Biochemist: The target is a Pseudomonas response regulator with CheY-like receiver, AAA-type ATPase and DNA-binding domains, of which this may be just one: MVEHSQPPHVLVVEDEILLNTVLCEAFREEGFKVSGVNDANEALQLLKACSGKVDLLVTDVRMPGELDGLELGWFVAELWPAVPVLTVSGYTGDARRRPVGPFLAKPFAIESLMFNANRLMARGTDWRE

The starting design is a 63-residue minibinder: DKEKVVKEVAKEKGISERDARKLFRVAEILVKQRAGGMSREEVDRKILEKFKKLVEIFVRAQQ

Co-folded model of the target and the binder:
């Protein structure tokens, strides 16, 4: 099967503008198409507009607004199961609150971010297994 | 009855039953992660409350 290749599209959800910029640039340097948004509502707007055609969601846990990153992760994984979710956090708070997918603790090396991101995208629809 | 609630909310809010059912499952997951020590009745009430909130968020998220 021959298909026209497009770069994978990463959606970065991070309310801190400097960190959002750093994460987005790191993914762009690796050749990804990147969208950076600052809260869960913007992330959902984008996902609805593209019918979930995003190859990876990277979300911080702590964000202002109606949904935090853990809630957003479960929301996205159920609504658009083909979108892998990578959760990043400096603080977990309640140990019973589990992210939907892999979790990367701050501070993290960019290499660890890329390793986890590429592994998730390579698993396709089985990314939660 | 979970399915009756899903259908009623989907009709009321103008979303598909499939999407409503998915949002109900999200509500179940999120509430049950923190359900230790709650009665069955309190869990069910919180699931319904969360479900309705998630539907509102989904509906308001527009491009």
């Amino acid at each position: 099967m021959v298909e026209h290749s497009q770069p994978p599209h990463v959606l970065v959800v991070e309310d801190e503008i400097l960190l959002n910029t750093v994460l987005c640039e790191a993914f762009r340097e690796e050749g990804f198409k990147v969208s950076g948004v600052n809260d869960a509502n913007e992330a959902l707007q984008l996902l609805k507009a593209c019918s979930g055609k995003v190859d990876l969601l990277v979300t911080d846990v702590r964000m202002p607004g109606e949904l935090d990153g853990l809630e957003l992760g479960w929301f996205v994984a159920e609504l658009w199961p083909a979108v892998p979710v990578l959760t990043v956090s400096g603080y977990t708070g309640d140990a019973r609150r589990r992210p939907v997918g892999p979790f990367l603790a701050k501070p993290f090396a960019i290499e660890s971010l890329m390793f986890n991101a590429n592994r998730l995208m390579a698993r396709g629809t089985d990314w939660r297994e | 009855d979970k399915e009756k609630v899903v259908k009623e909310v989907a009709k009321e809010k103008g979303i598909s039953e499939r999407d409503a059912r998915k949002l109900f499952r999200v509500a179940e997951i999120l509430v049950k992660q923190r359900a230790g020590g709650m009665s069955r009745e309190e869990v069910d009430r919180k699931i319904l409350e969360k479900f309705k909130k998630l539907v509102e968020i989904f509906v308001r998220a527009q491009q």

How does it sit?

Structural biologist: All structures here are computed, and every verdict on binding is calculated from them rather than measured. Binder helix 2 lays L23, V26, I29 and L30 over a helical patch of the target that includes W74, F75 and L79, and reaches the target's R96–R98 loop with Q33 and R34. Helix 3 runs from L54, against target F75, to A61, against target L44 and Q45. Binder R25, K50 and R60 form salt bridges with target E78, E71 and E66, respectively.

Biochemist: With that as the template, what do Q33D in helix 2 and V59Y in helix 3 do?

Structural biologist: Predicted affinity falls sharply. Q33 hydrogen-bonds to the backbone of target R98, whereas aspartate forms a salt bridge with that arginine. V59 only grazes target K48, and tyrosine finds no lasting partner. The shorter acid may be a poor substitute for glutamine's amide, though either edit could be responsible.

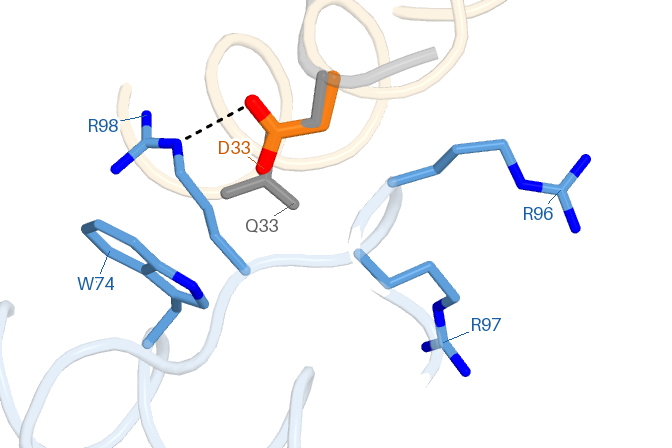
Q33D beside target W74, R96, R97 and R98, with the old side chain gray, the new one orange and target residues blue. Here and below, any dashes link polar atoms that lie close in one sampled model; a bond that most other predictions lack is treated as absent in the text.

Biochemist: What about R25K in helix 2 with Q62S near the end of helix 3?

Structural biologist: The pair is predicted to be beneficial and becomes the template. Lysine keeps arginine's positive charge, and with it the packing and salt bridge to target E78. Serine gives up the backbone hydrogen bond from Q62 to target Q45 and just brushes target K48. These contacts offer no clear reason for the gain.

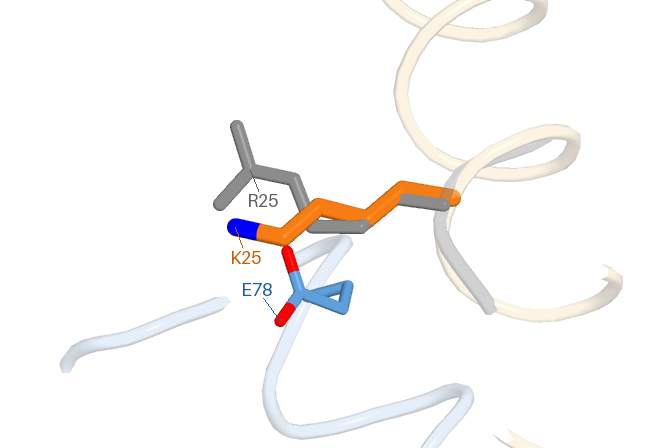
R25K next to target E78.

Biochemist: And G36N, in the loop after helix 2, with F58H in helix 3?

Structural biologist: This mutant scores about level with the template, so it is not kept. Position 36 stays at the edge of target R96. Histidine retains the backbone hydrogen bond to target K48 and the packing against K48 and F75, adding another hydrogen bond to K48 but losing target L79. Binder R34 also loses its salt bridge to target D94. Gains and losses may cancel.

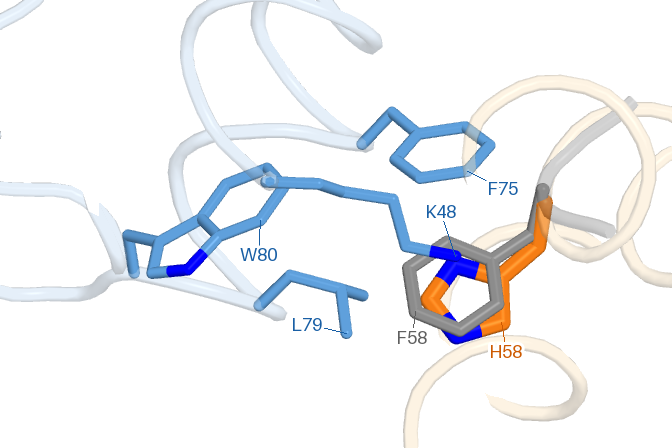
F58H with target K48, F75, L79 and W80.

Biochemist: Suppose G36N comes with D1S, at the binder's N-terminus.

Structural biologist: Predicted affinity increases, and both edits join the template. Neither residue at position 1 holds on to the target, N36 only skims target R96, and the bridge from R34 to target D94 again disappears. The contacts leave this improvement unexplained.

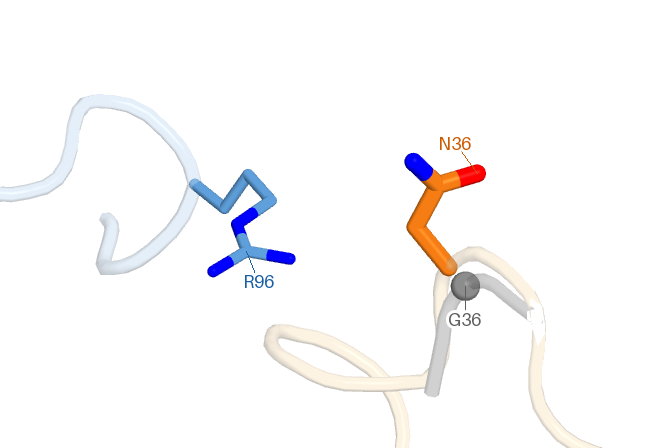
G36N near target R96.

Biochemist: How do two tyrosines fare, N36Y in the loop and A61Y in helix 3?

Structural biologist: They are computed to be strongly unfavorable. Y36 rests more fully against target R96. Y61 keeps alanine's contacts with target L44 and Q45, reaches K48 and hydrogen-bonds to N41. But binder F58 loses its grip on target K48, and binder D19 leaves target L79. A ring in place of a methyl may push neighboring contacts apart.

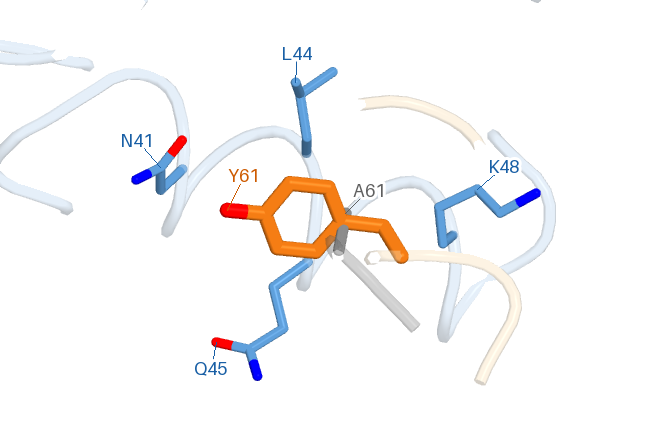
A61Y among target N41, L44, Q45 and K48.

Biochemist: What happens with I29V in helix 2, plus A61S and S62Y in helix 3?

Structural biologist: That mutant scores far below the template. Valine still meets target W74, though with one carbon fewer. The polar S61 keeps target L44 but loses Q45. In the current template S62 hydrogen-bonds to target K48, and tyrosine merely leans on it. Several small losses could be adding up.

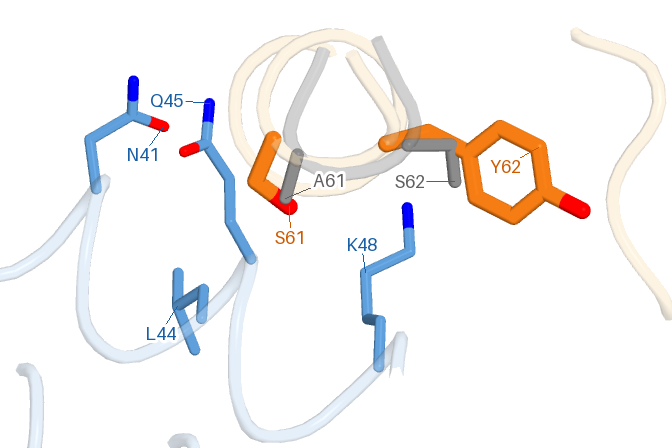
A61S and S62Y with target N41, L44, Q45 and K48.

Biochemist: And K53N with S62Q, both in helix 3?

Structural biologist: Predicted affinity decreases steeply. In the template, K53 lies at the fringe of target E66 and S62 bonds to target K48. The mutant cannot be placed reliably, so its contacts are unknown. Glutamine occupied position 62 in the starting design, so it is not incompatible with this site in itself.

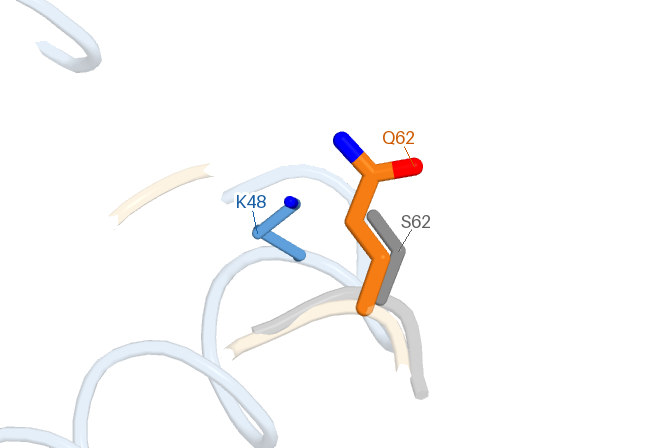
S62Q beside target K48.

Biochemist: What of A61V with Q63T, at the binder's C-terminus?

Structural biologist: They are predicted to be neutral, and the template stands. Valine keeps target L44 and Q45 and adds N41, while threonine drops the faint contact of Q63 with target Q45. Position 61 apparently has room for a modest hydrophobic side chain.

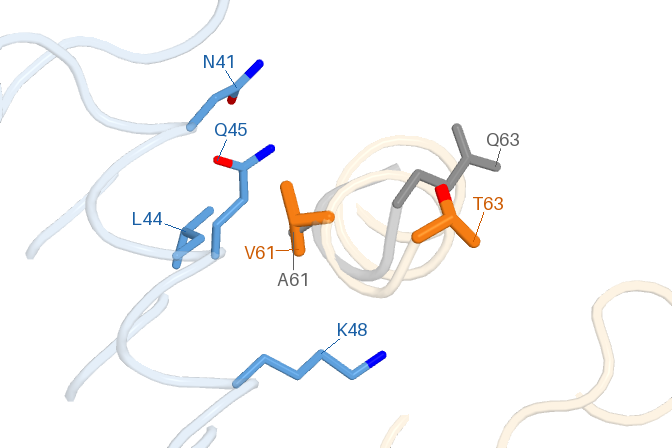
A61V and Q63T with target N41, L44, Q45 and K48.

Biochemist: How about L30I in helix 2, with L54F and V59I in helix 3?

Structural biologist: The mutant scores below the template. I30 keeps leucine's partners, target E71 and W74, and I59 loses a marginal contact with target K48. F54 adds target L67 to F75, and R34 regains target D94. However, binder F58 loses target F75, and D19 loses target L79. The larger residue at 54 may crowd its neighbor off F75.

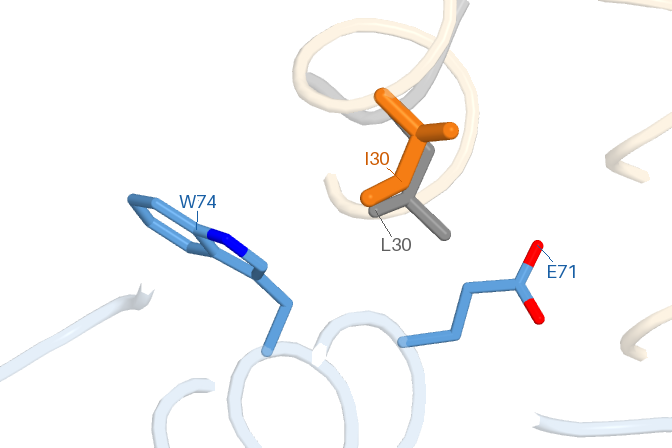
L30I against target E71 and W74.

Biochemist: What do Q33N in helix 2 and F58R in helix 3 give?

Structural biologist: A large fall in predicted affinity, with no trustworthy placement on the target. Asparagine may be too short for glutamine's bond to the target R98 backbone. Arginine removes the ring lying against target K48, F75 and L79 and could bring a positive charge near that lysine. Both explanations are guesses from the template.

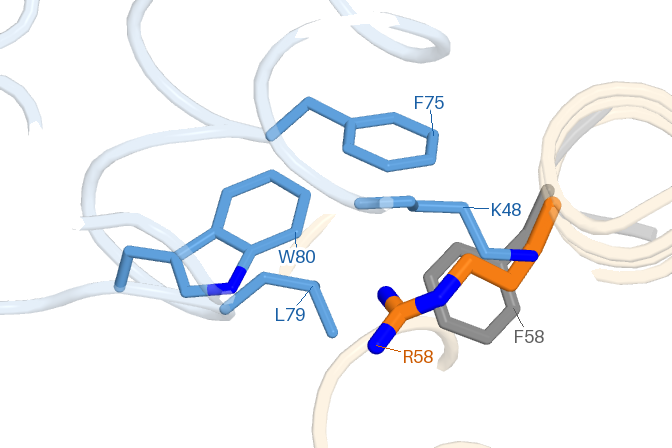
F58R, laid onto the earlier design's pose, with target K48, F75, L79 and W80.

Biochemist: And R18E and R34V in helix 2, together with F58H?

Structural biologist: Predicted affinity rises, and all three are carried forward. Position 18 makes no stable contact either way. R34 puts a positive charge close to target R97; valine removes it and lies against both R96 and R97. H58 again trades target L79 for an extra hydrogen bond to K48. Since F58H appeared earlier in a neutral mutant, relief of repulsion at 34 is an attractive explanation, but it is not isolated.

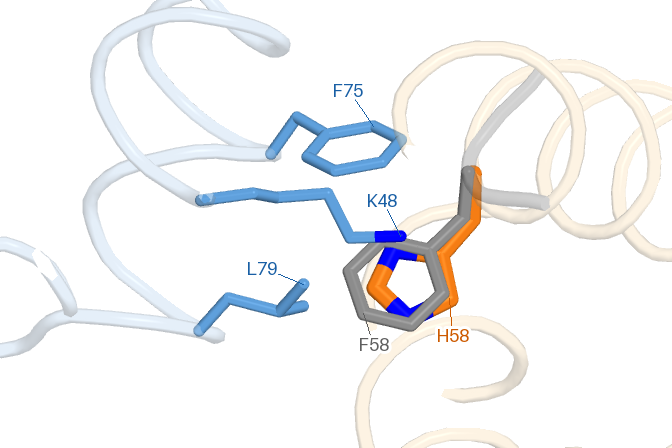
F58H with target K48, F75 and L79.

Biochemist: On that template, what do L54Y and I57N in helix 3 do?

Structural biologist: They are predicted to be strongly deleterious. Tyrosine keeps target F75, reaches L67 and hydrogen-bonds to E71. Asparagine still touches target L67 but replaces isoleucine's packing against E66 with a hydrogen bond, and binder K53 gains a salt bridge to target E71. Yet H58 loses target F75, as F58 did in the L54F mutant. New polar contacts seem not to repay disturbed hydrophobic packing.

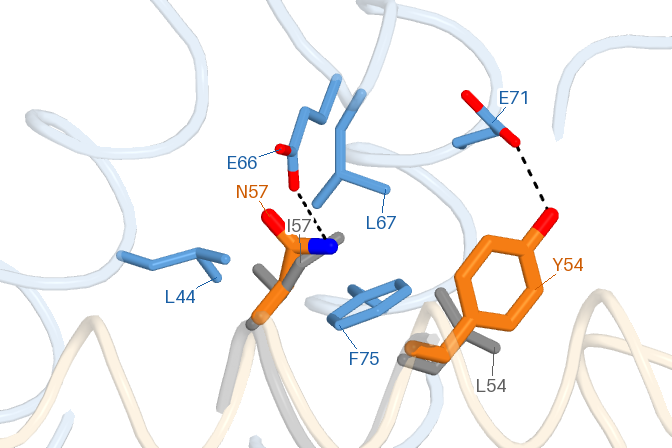
I57N and L54Y with target L44, E66, L67, E71 and F75.

Biochemist: What about Q33F and V34D, at the end of helix 2?

Structural biologist: Predicted affinity decreases. Phenylalanine spreads across target L70, W74 and R98 but cannot make glutamine's hydrogen bond to the R98 backbone. Aspartate loses valine's contacts with target R96 and R97, despite its complementary charge. Either loss might outweigh the new packing and a salt bridge gained between binder K53 and target E66.

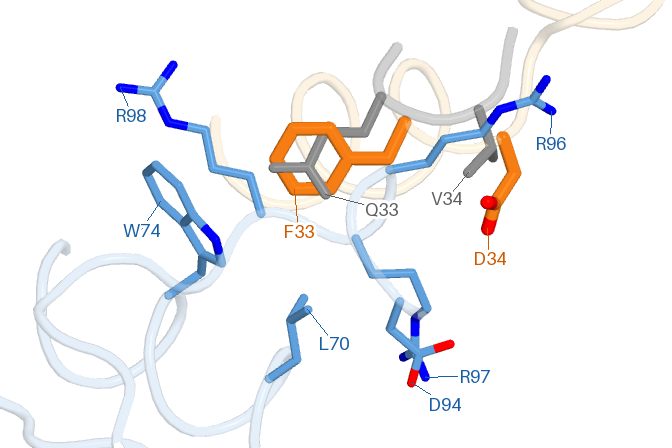
Q33F and V34D with target L70, W74, D94, R96, R97 and R98.

Biochemist: And K25R and V26F in helix 2, with S62K in helix 3?

Structural biologist: This mutant scores far below the template, and its position on the target is too uncertain to read contacts. Arginine at 25 bridges to target E78 in the starting design, so I suspect the others more. V26 nestles against target W74, F75 and E78, where a ring may not fit, and K62 would replace a hydrogen-bond partner of target K48 with a like charge.

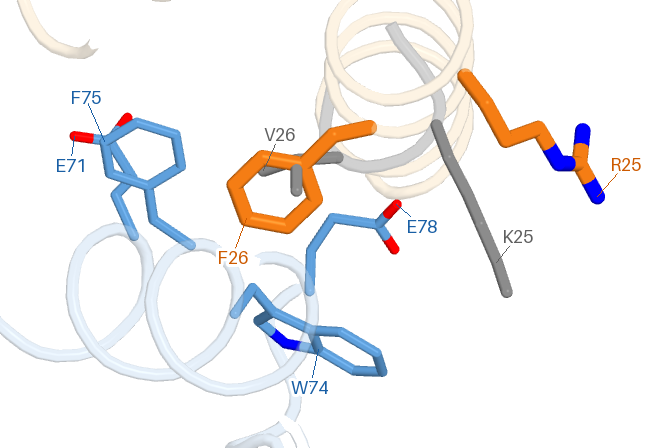
V26F and K25R with target E71, W74, F75 and E78.

Biochemist: How do E17L and L30Q, both in helix 2, turn out?

Structural biologist: They are computed to be highly unfavorable. Position 17 stays clear of the target. L30 covers target E71 and W74, but glutamine keeps only E71. Losing a hydrophobic partner for the tryptophan is the likelier cause, though E17L could affect the binder itself.

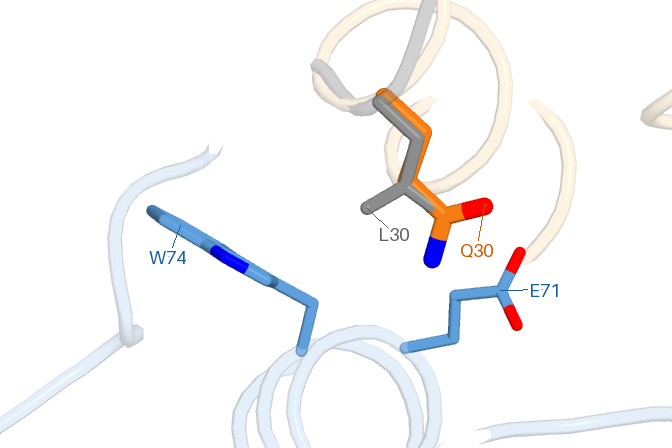
L30Q beside target E71 and W74.

Biochemist: What comes of I29R in helix 2, with A61K and S62K in helix 3?

Structural biologist: Predicted affinity falls. Arginine keeps isoleucine's contact with target W74 and bridges to E78, but approaches the like-charged target R128. K61 loses alanine's fit against target L44 and K48, hardly reaching Q45, and K62 trades the bond to K48 for packing against Q45. Binder R60 gains backbone hydrogen bonds to target Q45 and K48, while H58 loses its packing and extra bond to K48. The added positive charge may unsettle this end.

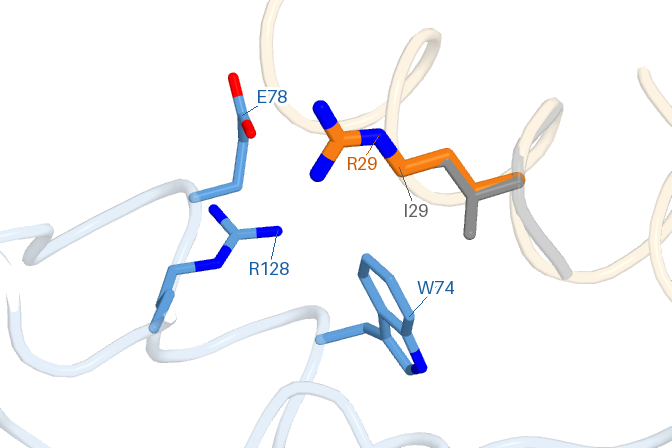
I29R with target W74, E78 and R128.

Biochemist: Which design comes out best overall?

Structural biologist: The template carrying D1S, R18E, R25K, R34V, G36N, F58H and Q62S. It scores far above the start, with a confidently predicted interface in which N36 now hydrogen-bonds to target R96. Its sequence is: SKEKVVKEVAKEKGISEEDARKLFKVAEILVKQVANGMSREEVDRKILEKFKKLVEIHVRASQ

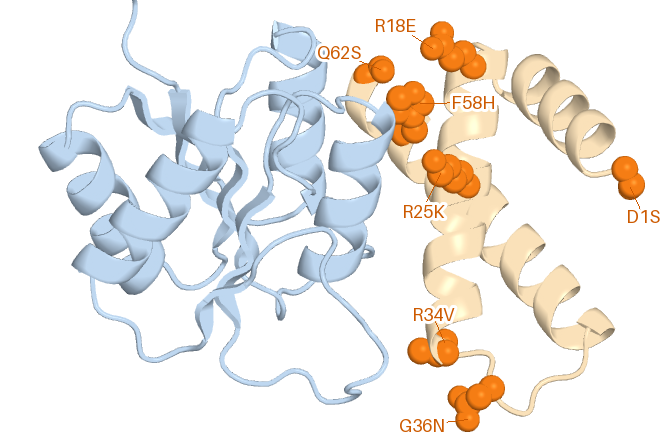
The final complex, with the target pale blue, the binder pale orange and side chains that differ from the start as orange spheres.

Biochemist: So what does this target want from a binder?

Structural biologist: With the caveat that the edits came in groups, the predictions favor aliphatic side chains at binder positions 23, 26, 29, 30, 54 and 57, covering target L67, W74, F75 and L79. Around them, positive residues at 25, 50 and 60 meet target E78, E71 and E66. The target's arginine loop suits glutamine at 33, valine at 34 and asparagine at 36. Near target K48, the predictions favor histidine or phenylalanine at 58, alanine or valine at 61 and serine at 62. They disfavor mutants with large rings at 26, 54 or 61, polar replacements at 30 or 57, any of the tested substitutes for Q33, or added positive charge near target K48, even when these bring new contacts.